Mutations in a minibinder designed against a GIY-YIG nuclease family protein

The target was a GIY-YIG nuclease family protein from Nitrososphaerota.

Target sequence: MDYGKLCSELLESNDKIRYVGVYNSYSGDVYEKMQGGIQRHFDKDQTKKSMTQAIMRWKTRKQFSAEIGEPEYAMTRYEKVNRITMACGKDGLLMFSTEIEVHLCDIIDDVIKVVKQYVVQDEGDDGSRNIRS

Starting binder sequence: NFKNMKIEIENYGLVVPATIKVDGYEIFILFEDKKDGTITVEVAIFDLRENNKNRLHKRFKIKAKGLSDEEFEKLAKEIVAKYLPKVKAQ

Predicted complex (target, then binder):
Amino acid sequence: MDYGKLCSELLESNDKIRYVGVYNSYSGDVYEKMQGGIQRHFDKDQTKKSMTQAIMRWKTRKQFSAEIGEPEYAMTRYEKVNRITMACGKDGLLMFSTEIEVHLCDIIDDVIKVVKQYVVQDEGDDGSRNIRS
Amino acid sequence: NFKNMKIEIENYGLVVPATIKVDGYEIFILFEDKKDGTITVEVAIFDLRENNKNRLHKRFKIKAKGLSDEEFEKLAKEIVAKYLPKVKAQ
């Protein structure tokens, strides 16, 4: 899967998305992109720590999958942003943030649709990706 | 071995997260039962005094089945004892 193209497509789709990041649980690689015109203020190490915590919490949600199905997304509403975590293929976890004053359910539905398209294409794709520095 | 180690561990059945704070580091350990007689262990160490700089990230498997809460806690402490000194020596 081309995570760089996925992140770019998501940011182009909605200017209320501030940030998109993808973590691959197999390689440990992180790919991330900020919305155009938003300066990056987050330390890269703090971002990695936050994603590591998100992955741990995500995996605990799978405990009841046999009874109530696989988790699709998790959301945390902060005072200044919304932060959403979802599966991105078999080894990927996608995290994105939005402006606080948005129609969040519509954004999540749109993001899920785009991610599913990339997952379907992945079986026929090399999946090469660039590591952002 | 470590002064003022604070360990939080919770067993969710197939997944057992642990968070340890000690000596200015925060350590995340995730145990995941793969239902094949192995447990995947993921370890990440962050330096709290260096703005959460990631000092170590390792993933490995162990042969284990049916570990108790006490066995998970012992294993978490062994992992800290193995890796934290190496991180401090960097």

All structures and binding outcomes described here were computed rather than measured.

With leucine in place of Asn51, serine in place of Asn52 and threonine in place of Arg59, the binder's predicted grip loosened greatly. The original side chains had hydrogen-bonded to the target: Asn51 to Asp43 and Gln46, Asn52 to Lys49, and Arg59 to Tyr23 and the backbone of Ser25 and Tyr26. Losing these bonds may explain why the candidate could not be placed reliably. The starting design remained the incumbent.

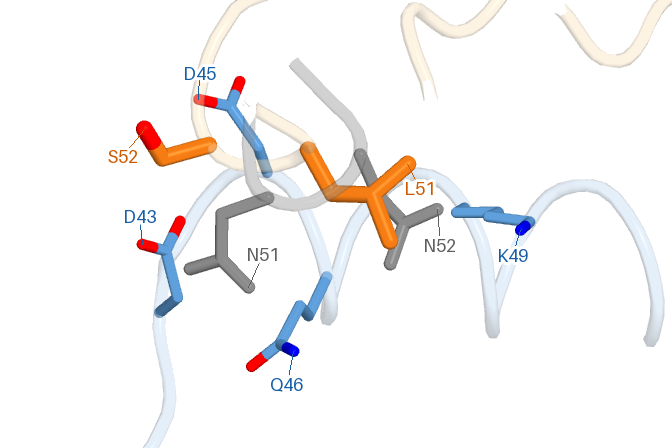
Leucine in place of Asn51 and serine in place of Asn52, overlaid on the incumbent's pose (old side chains gray, new orange), with target Asp43, Asp45, Gln46 and Lys49 in blue. Each close-up shows one of several predicted models, with close polar atoms joined by dashes; a bond that most other predictions lack is treated as absent in the text.

Introducing aspartate in place of Phe46, glutamine in place of Asn54 and glycine in place of Arg59 gave much looser predicted binding. Phe46 had rested against target Lys48 and Lys49, and Asn54 against Lys48. No dependable pose emerged, plausibly because aspartate covers lysine's hydrocarbon stem poorly and glycine cannot reproduce arginine's hydrogen bonds.

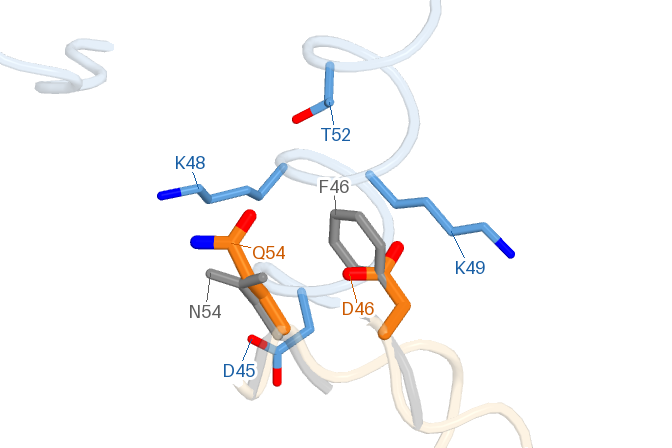
Aspartate in place of Phe46 and glutamine in place of Asn54, overlaid on the incumbent's pose near target Lys48 and Lys49.

A candidate with lysine in place of Glu26 and arginine in place of Lys53 was predicted to underperform the incumbent badly. Glu26 had formed a salt bridge with target Lys49, while Lys53 lay against target Asp45. The new pose was uncertain, but reversing the charge at position 26 probably turned attraction into repulsion.

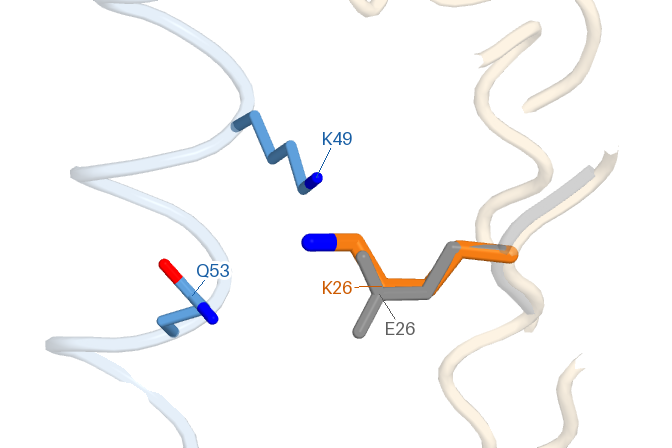
Lysine in place of Glu26, overlaid on the incumbent's pose near target Lys49 and Gln53.

With tyrosine in place of Phe46, phenylalanine in place of Leu48 and leucine in place of Lys53, the modelled grip loosened sharply. Phe46 had contacted target Lys48 and Lys49, binder Leu48 had grazed Lys49, and Lys53 had met target Asp45. Added bulk or a nonpolar group beside that aspartate might have been responsible, but the pose was too uncertain to tell.

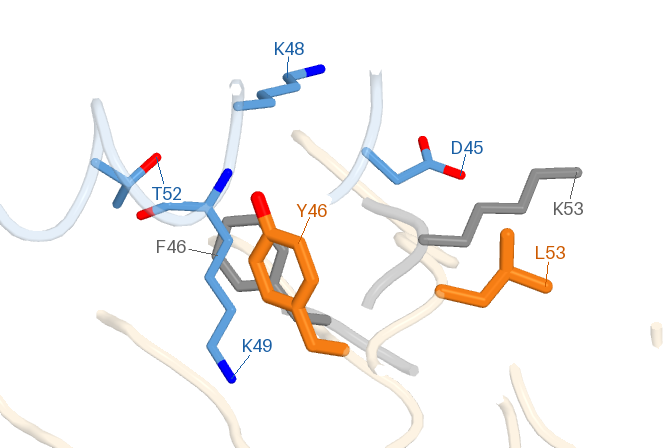
Tyrosine in place of Phe46 and leucine in place of Lys53, with target Asp45, Lys48 and Lys49.

Introducing isoleucine in place of Pro17 and histidine in place of Lys53 gave tighter predicted binding. Whereas proline had touched target Thr60, isoleucine lay against target Met56, a suitable hydrophobic partner. Histidine kept the contact with target Asp45 and added a hydrogen bond to it. Elsewhere, binder Glu42 gained packing against Met56, while binder Tyr12 left target Gln63 and binder Glu32 lost its salt bridge to target Lys59. Either mutation could have driven the gain, and both were carried forward in the new incumbent.

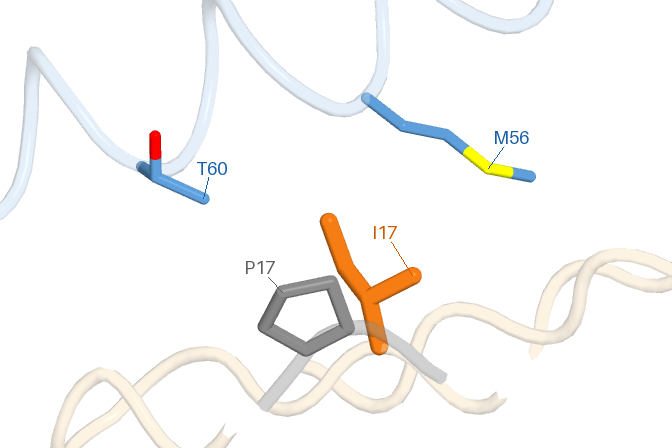
Isoleucine in place of Pro17, with target Met56 and Thr60.

With asparagine in place of Tyr12 and lysine in place of both Leu14 and Leu48, the computed grip loosened greatly. Tyr12 had leaned on target Thr60, while the leucines only brushed target Gln63 and Lys49, respectively. No reliable pose was found, perhaps because the ring was lost or positive charge was added near a lysine-rich surface.

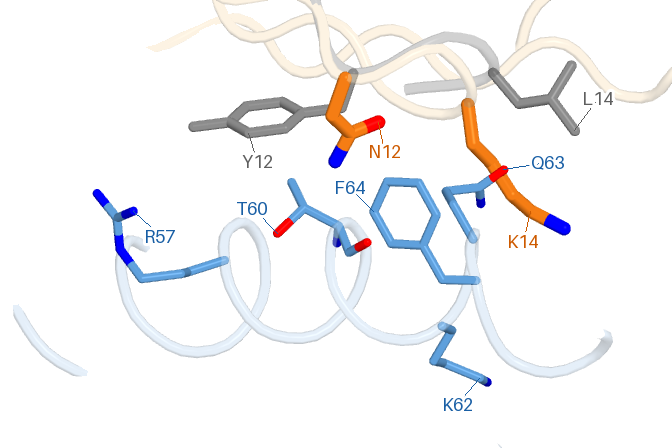
Asparagine in place of Tyr12 and lysine in place of Leu14, overlaid on the incumbent's pose near target Thr60, Lys62 and Gln63.

Putting lysine in place of His53, tyrosine in place of His57 and leucine in place of Lys77 gave looser predicted binding. Position 53 lost its hydrogen bond to target Asp45, and position 57 traded a bond to target Lys48 for packing and a backbone bond at target Ser25. Binder Glu42 and Phe46 also parted from target Met56 and Lys48, respectively. These changes probably mattered more than position 77, which had no lasting target contact in either form.

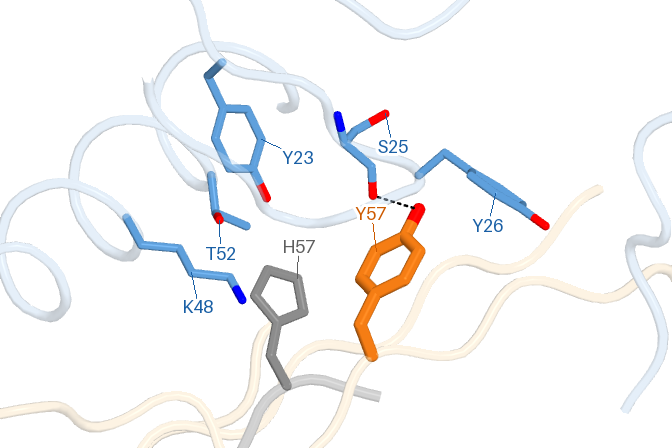
Tyrosine in place of His57, with target Tyr23, Ser25 and Lys48.

A candidate with methionine in place of Glu32, phenylalanine in place of Leu48 and leucine in place of Asn51 fell far below the incumbent in predicted binding. Glu32 and Leu48 had only skimmed target Lys59 and Lys49, whereas Asn51 had hydrogen-bonded to target Asp43. Leucine's inability to make that bond was one possible cause, although the pose remained unresolved.

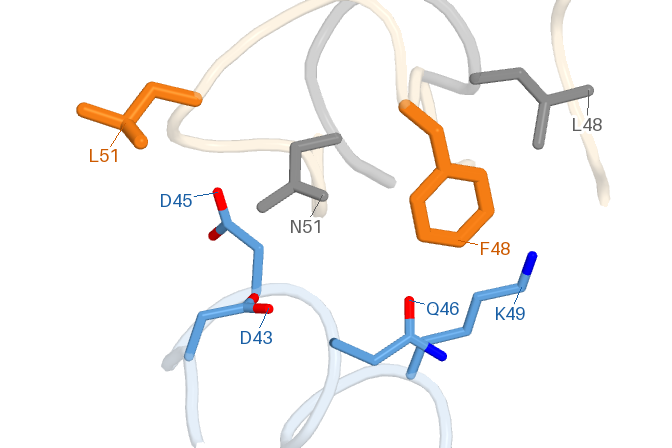
Phenylalanine in place of Leu48 and leucine in place of Asn51, overlaid on the incumbent's pose near target Asp43 and Lys49.

With lysine in place of Phe28 and isoleucine in place of Phe46, the predicted grip became far looser. Phe28 had covered target Lys49, Gln53 and Met56, and Phe46 had covered target Lys48, Lys49 and Thr52. Removing both rings probably stripped too much packing from this target helix, and no trustworthy placement remained.

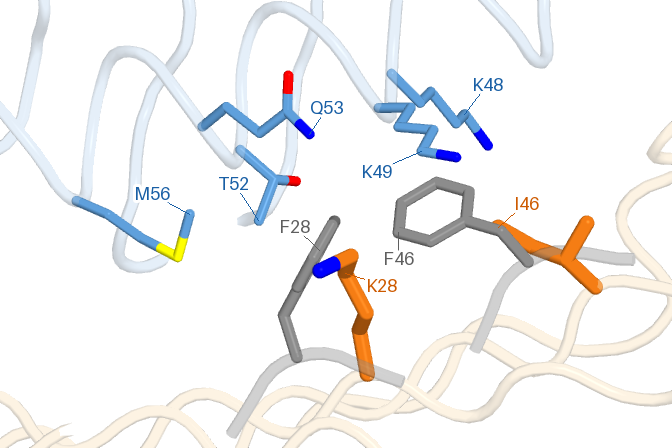
Lysine in place of Phe28 and isoleucine in place of Phe46, with target Lys48, Lys49, Gln53 and Met56.

Introducing lysine in place of Leu14 and leucine in place of both Phe28 and Asn51 gave much looser modelled binding. Position 14 lost its faint contact with target Gln63. Leu28 still reached target Gln53 and Met56 but missed Lys49, and Leu51 made no hydrogen bond to target Asp43. Binder Glu42 and His57 also lost contacts, and together these losses apparently outweighed a restored salt bridge between binder Glu32 and target Lys59.

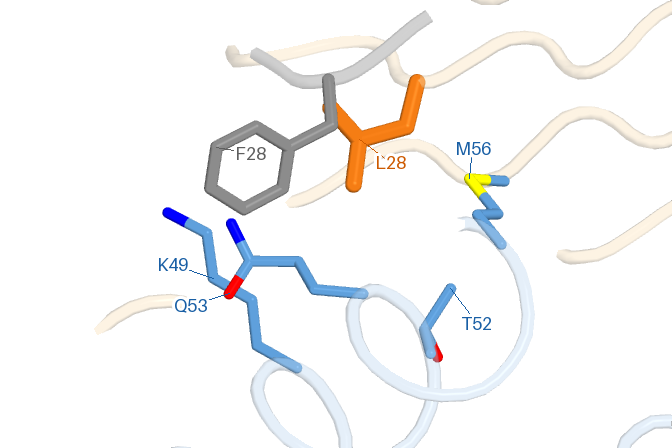
Leucine in place of Phe28, with target Lys49, Gln53 and Met56.

A candidate with alanine in place of Ile17 and methionine in place of Leu30 was computed to underperform the incumbent by a wide margin. Methionine preserved leucine's packing against target Met56 and Lys59, but alanine no longer reached Met56. Binder Glu42 also left Met56, and binder His57 lost its bond to target Lys48. Reduced hydrophobic cover over Met56 was a likely explanation.

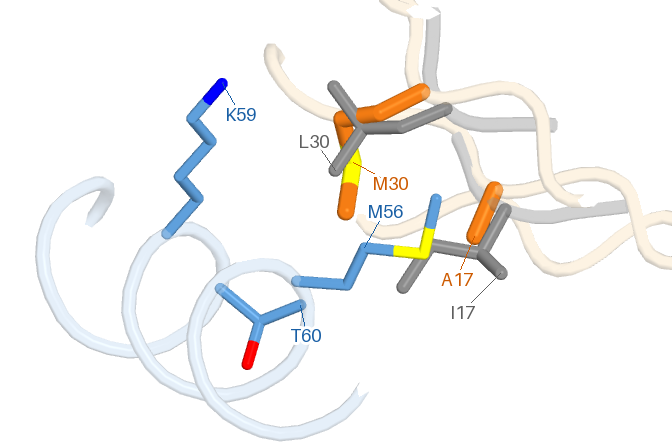
Methionine in place of Leu30 and alanine in place of Ile17, with target Met56, Lys59 and Thr60.

With isoleucine in place of Val15 and methionine in place of Leu30, the predicted grip neither tightened nor loosened appreciably. Isoleucine settled against target Lys59 and Thr60, which valine had only grazed, and Met30 kept leucine's partners. The salt bridge to Lys59 passed from binder Glu42 to Glu32. The incumbent was retained, and the apparent tolerance of Met30 pointed to Ala17 as the preceding candidate's main liability.

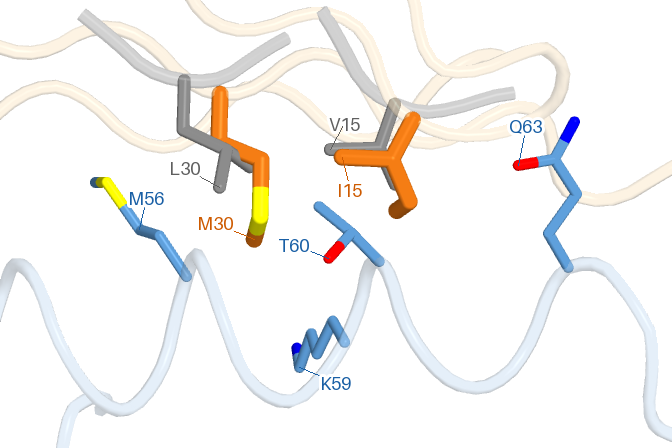
Isoleucine in place of Val15 and methionine in place of Leu30, with target Met56, Lys59 and Thr60.

Putting aspartate in place of Glu26 and glutamate in place of Phe46 gave far looser predicted binding. The candidate could not be positioned with confidence. The shorter acid may have missed the salt bridge to target Lys49, while glutamate lacked the flat surface that had covered target Lys48, Lys49 and Thr52.

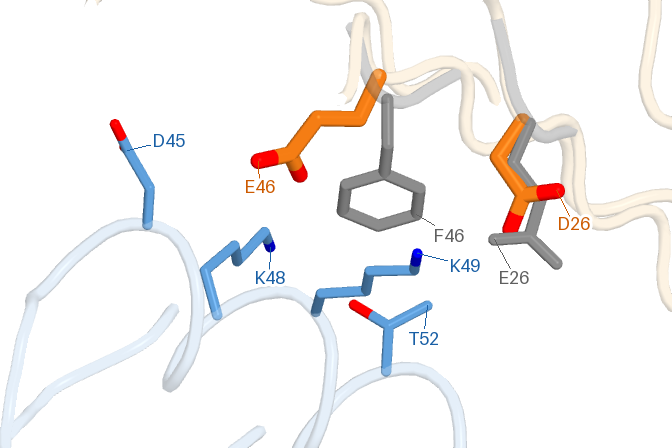
Glutamate in place of Phe46 and aspartate in place of Glu26, overlaid on the incumbent's pose near target Lys48, Lys49 and Thr52.

A candidate with aspartate in place of Phe28 and methionine in place of Leu30 was predicted to perform much like the incumbent. Aspartate gave up the ring's contact with target Lys49 but still touched target Met56 and hydrogen-bonded to target Gln53, as binder Glu26 now did too. Met30 again kept leucine's partners. The new polar bonds may have offset the lost packing, but neither mutation was carried forward.

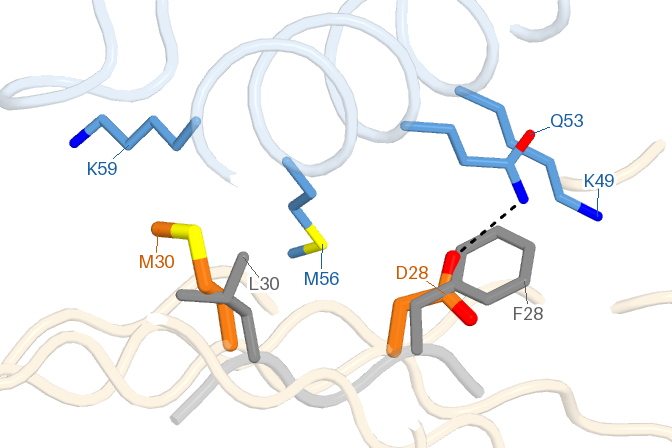
Aspartate in place of Phe28 and methionine in place of Leu30, with target Gln53, Met56 and Lys59.

With alanine in place of Leu30 and proline in place of Glu32, the modelled grip loosened greatly. Leu30 had lain against target Met56 and Lys59, and Glu32 had lightly touched the latter. No credible pose resulted. Alanine was probably too small to fill the space, and proline, lacking a backbone amide hydrogen, may have disrupted the strand.

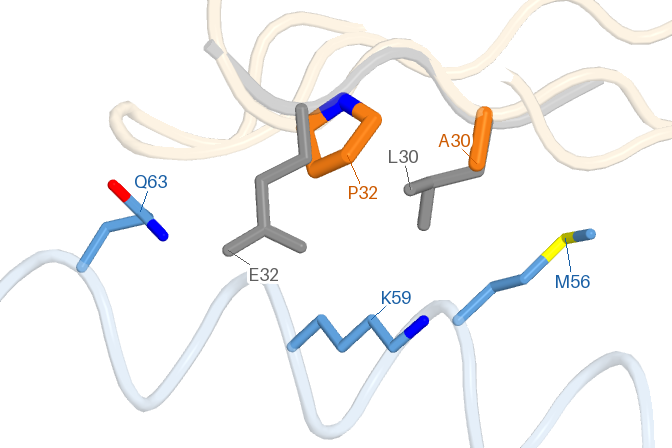
Alanine in place of Leu30 and proline in place of Glu32, overlaid on the incumbent's pose near target Met56 and Lys59.

Introducing glutamine in place of Asn51 and phenylalanine in place of His53 gave looser computed binding. Glutamine, though also an amide, lost the hydrogen bond to target Asp43 and only brushed that region. Phenylalanine stayed against target Asp45 but could not bond to it as histidine had, and binder His57 lost its bond to target Lys48. The acidic patch thus seemed to favor precisely placed hydrogen-bond donors.

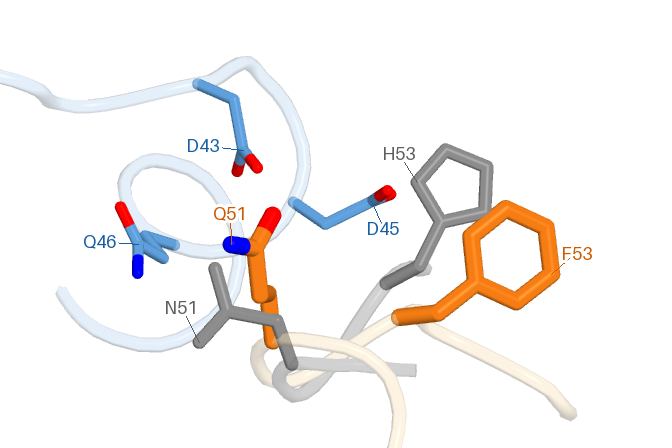
Glutamine in place of Asn51 and phenylalanine in place of His53, with target Asp43, Asp45 and Gln46.

With isoleucine in place of Glu32 and aspartate in place of Glu42, the predicted grip loosened sharply. Glu42 had hydrogen-bonded to target Tyr23, touched target Met56 and paired with target Lys59, whereas the shorter aspartate made no lasting contact. Ile32 packed more closely against Lys59 but could not take over the salt bridge, so that charge was probably left uncompensated.

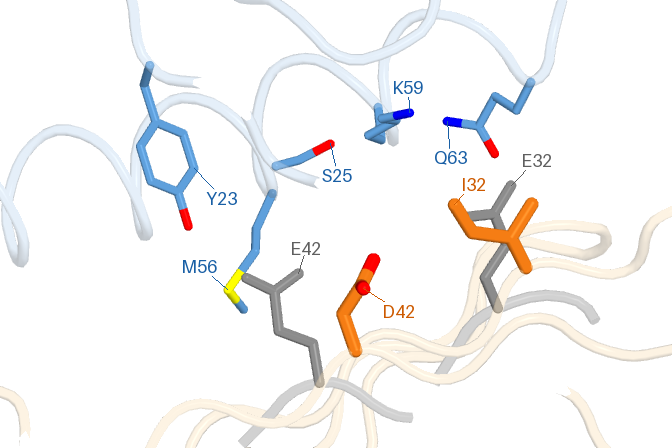
Aspartate in place of Glu42 and isoleucine in place of Glu32, with target Tyr23, Met56 and Lys59.

A candidate with lysine in place of Phe28 and leucine in place of Glu42 was predicted to outperform the incumbent. Both new side chains lay against target Met56 and gave up their predecessors' other contacts. Binder Glu32 gained packing and a salt bridge with target Lys59, and target Lys48 left binder Phe46 and His57 to hydrogen-bond with binder Asn54. Exchanging a carboxylate for leucine beside Met56 may have helped, though neither mutation was tested alone. Both entered the new incumbent, suggesting that the earlier setback with Lys28 owed much to Ile46.

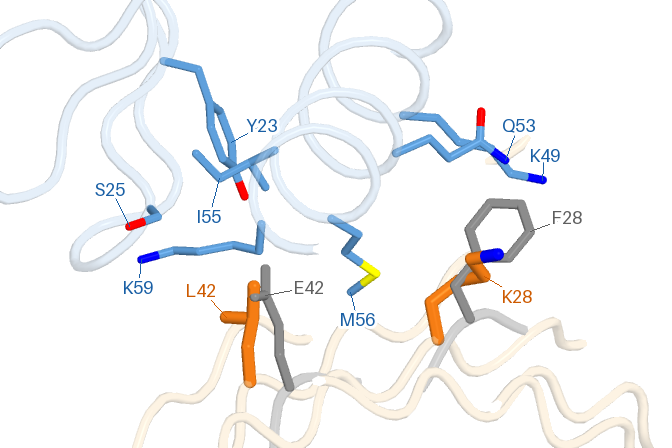
Lysine in place of Phe28 and leucine in place of Glu42, with target Tyr23, Gln53, Met56 and Lys59.

With serine in place of Phe2 and phenylalanine in place of both Lys28 and Leu56, the predicted grip tightened. The restored Phe28 spanned target Lys49, Gln53 and Met56, where lysine had reached only Met56. Binder Arg59 replaced His57 in packing against target Ser25, and binder Leu42 lost its contact with Met56. The broader aromatic cover was a plausible cause, but binder positions 2 and 56, which had no persistent target contact, could have contributed indirectly. All three mutations were kept.

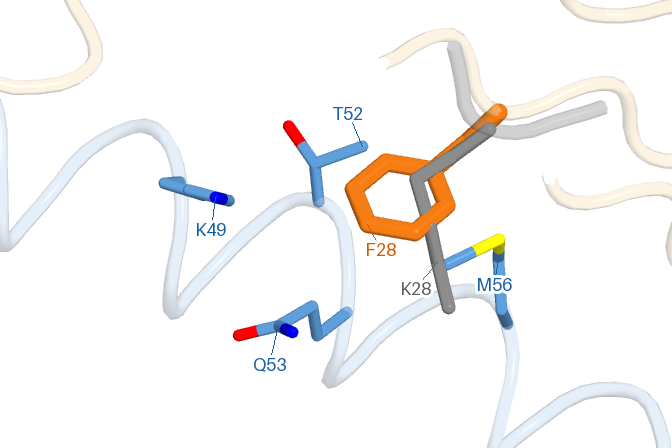
Phenylalanine in place of Lys28, with target Lys49, Gln53 and Met56.

This candidate was the best overall, with a confidently modelled interface and far better predicted binding than the starting design. It differed from the start by Ser2, Ile17, Leu42, His53 and Phe56.

Final binder sequence: NSKNMKIEIENYGLVVIATIKVDGYEIFILFEDKKDGTITVLVAIFDLRENNHNRFHKRFKIKAKGLSDEEFEKLAKEIVAKYLPKVKAQ

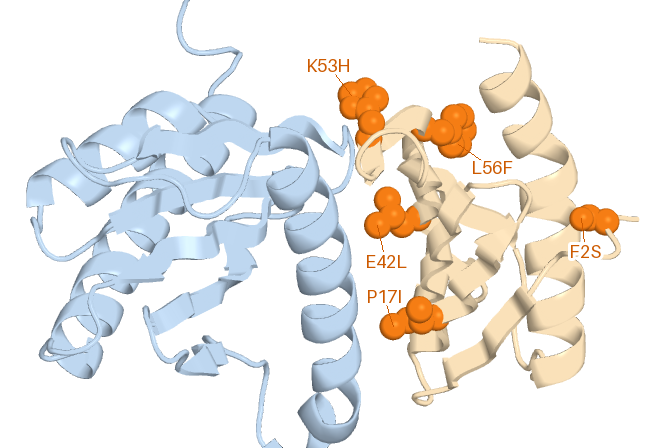
The whole final complex, with the target pale blue, the binder pale orange and the side chains that differ from the start as orange spheres.

Because mutations always came in groups, the preferences at single positions were inferences. The predictions favored a binder sheet that laid nonpolar side chains along the target helix: Ile17, Phe28 and Leu30 around target Met56, and Phe46 against target Lys49 and Thr52, with binder Tyr12 and Val15 reaching target Thr60 and Lys59. Position 30 appeared to accept methionine, and position 28 accepted aspartate or lysine in some combinations. Leucine at position 42 accompanied a gain, although its role was unclear from the final contacts.

Around this patch, the predictions favored matched polar groups. Binder Glu26 and Asn52 engaged target Lys49, and binder Glu32 paired with target Lys59 and Lys62. Binder Asn51 and His53 hydrogen-bonded to target Asp43 and Asp45, respectively. Binder His57 and Arg59 held the target segment from Ser25 to Gly28, with the arginine also forming a salt bridge to target Asp91. The predictions disfavored combinations that replaced the binder's Phe46, Asn51 or Arg59, reversed or shortened Glu26, shortened Glu42, reduced position 17 or 30 to alanine, put proline at position 32, or removed the hydrogen bond made by His53.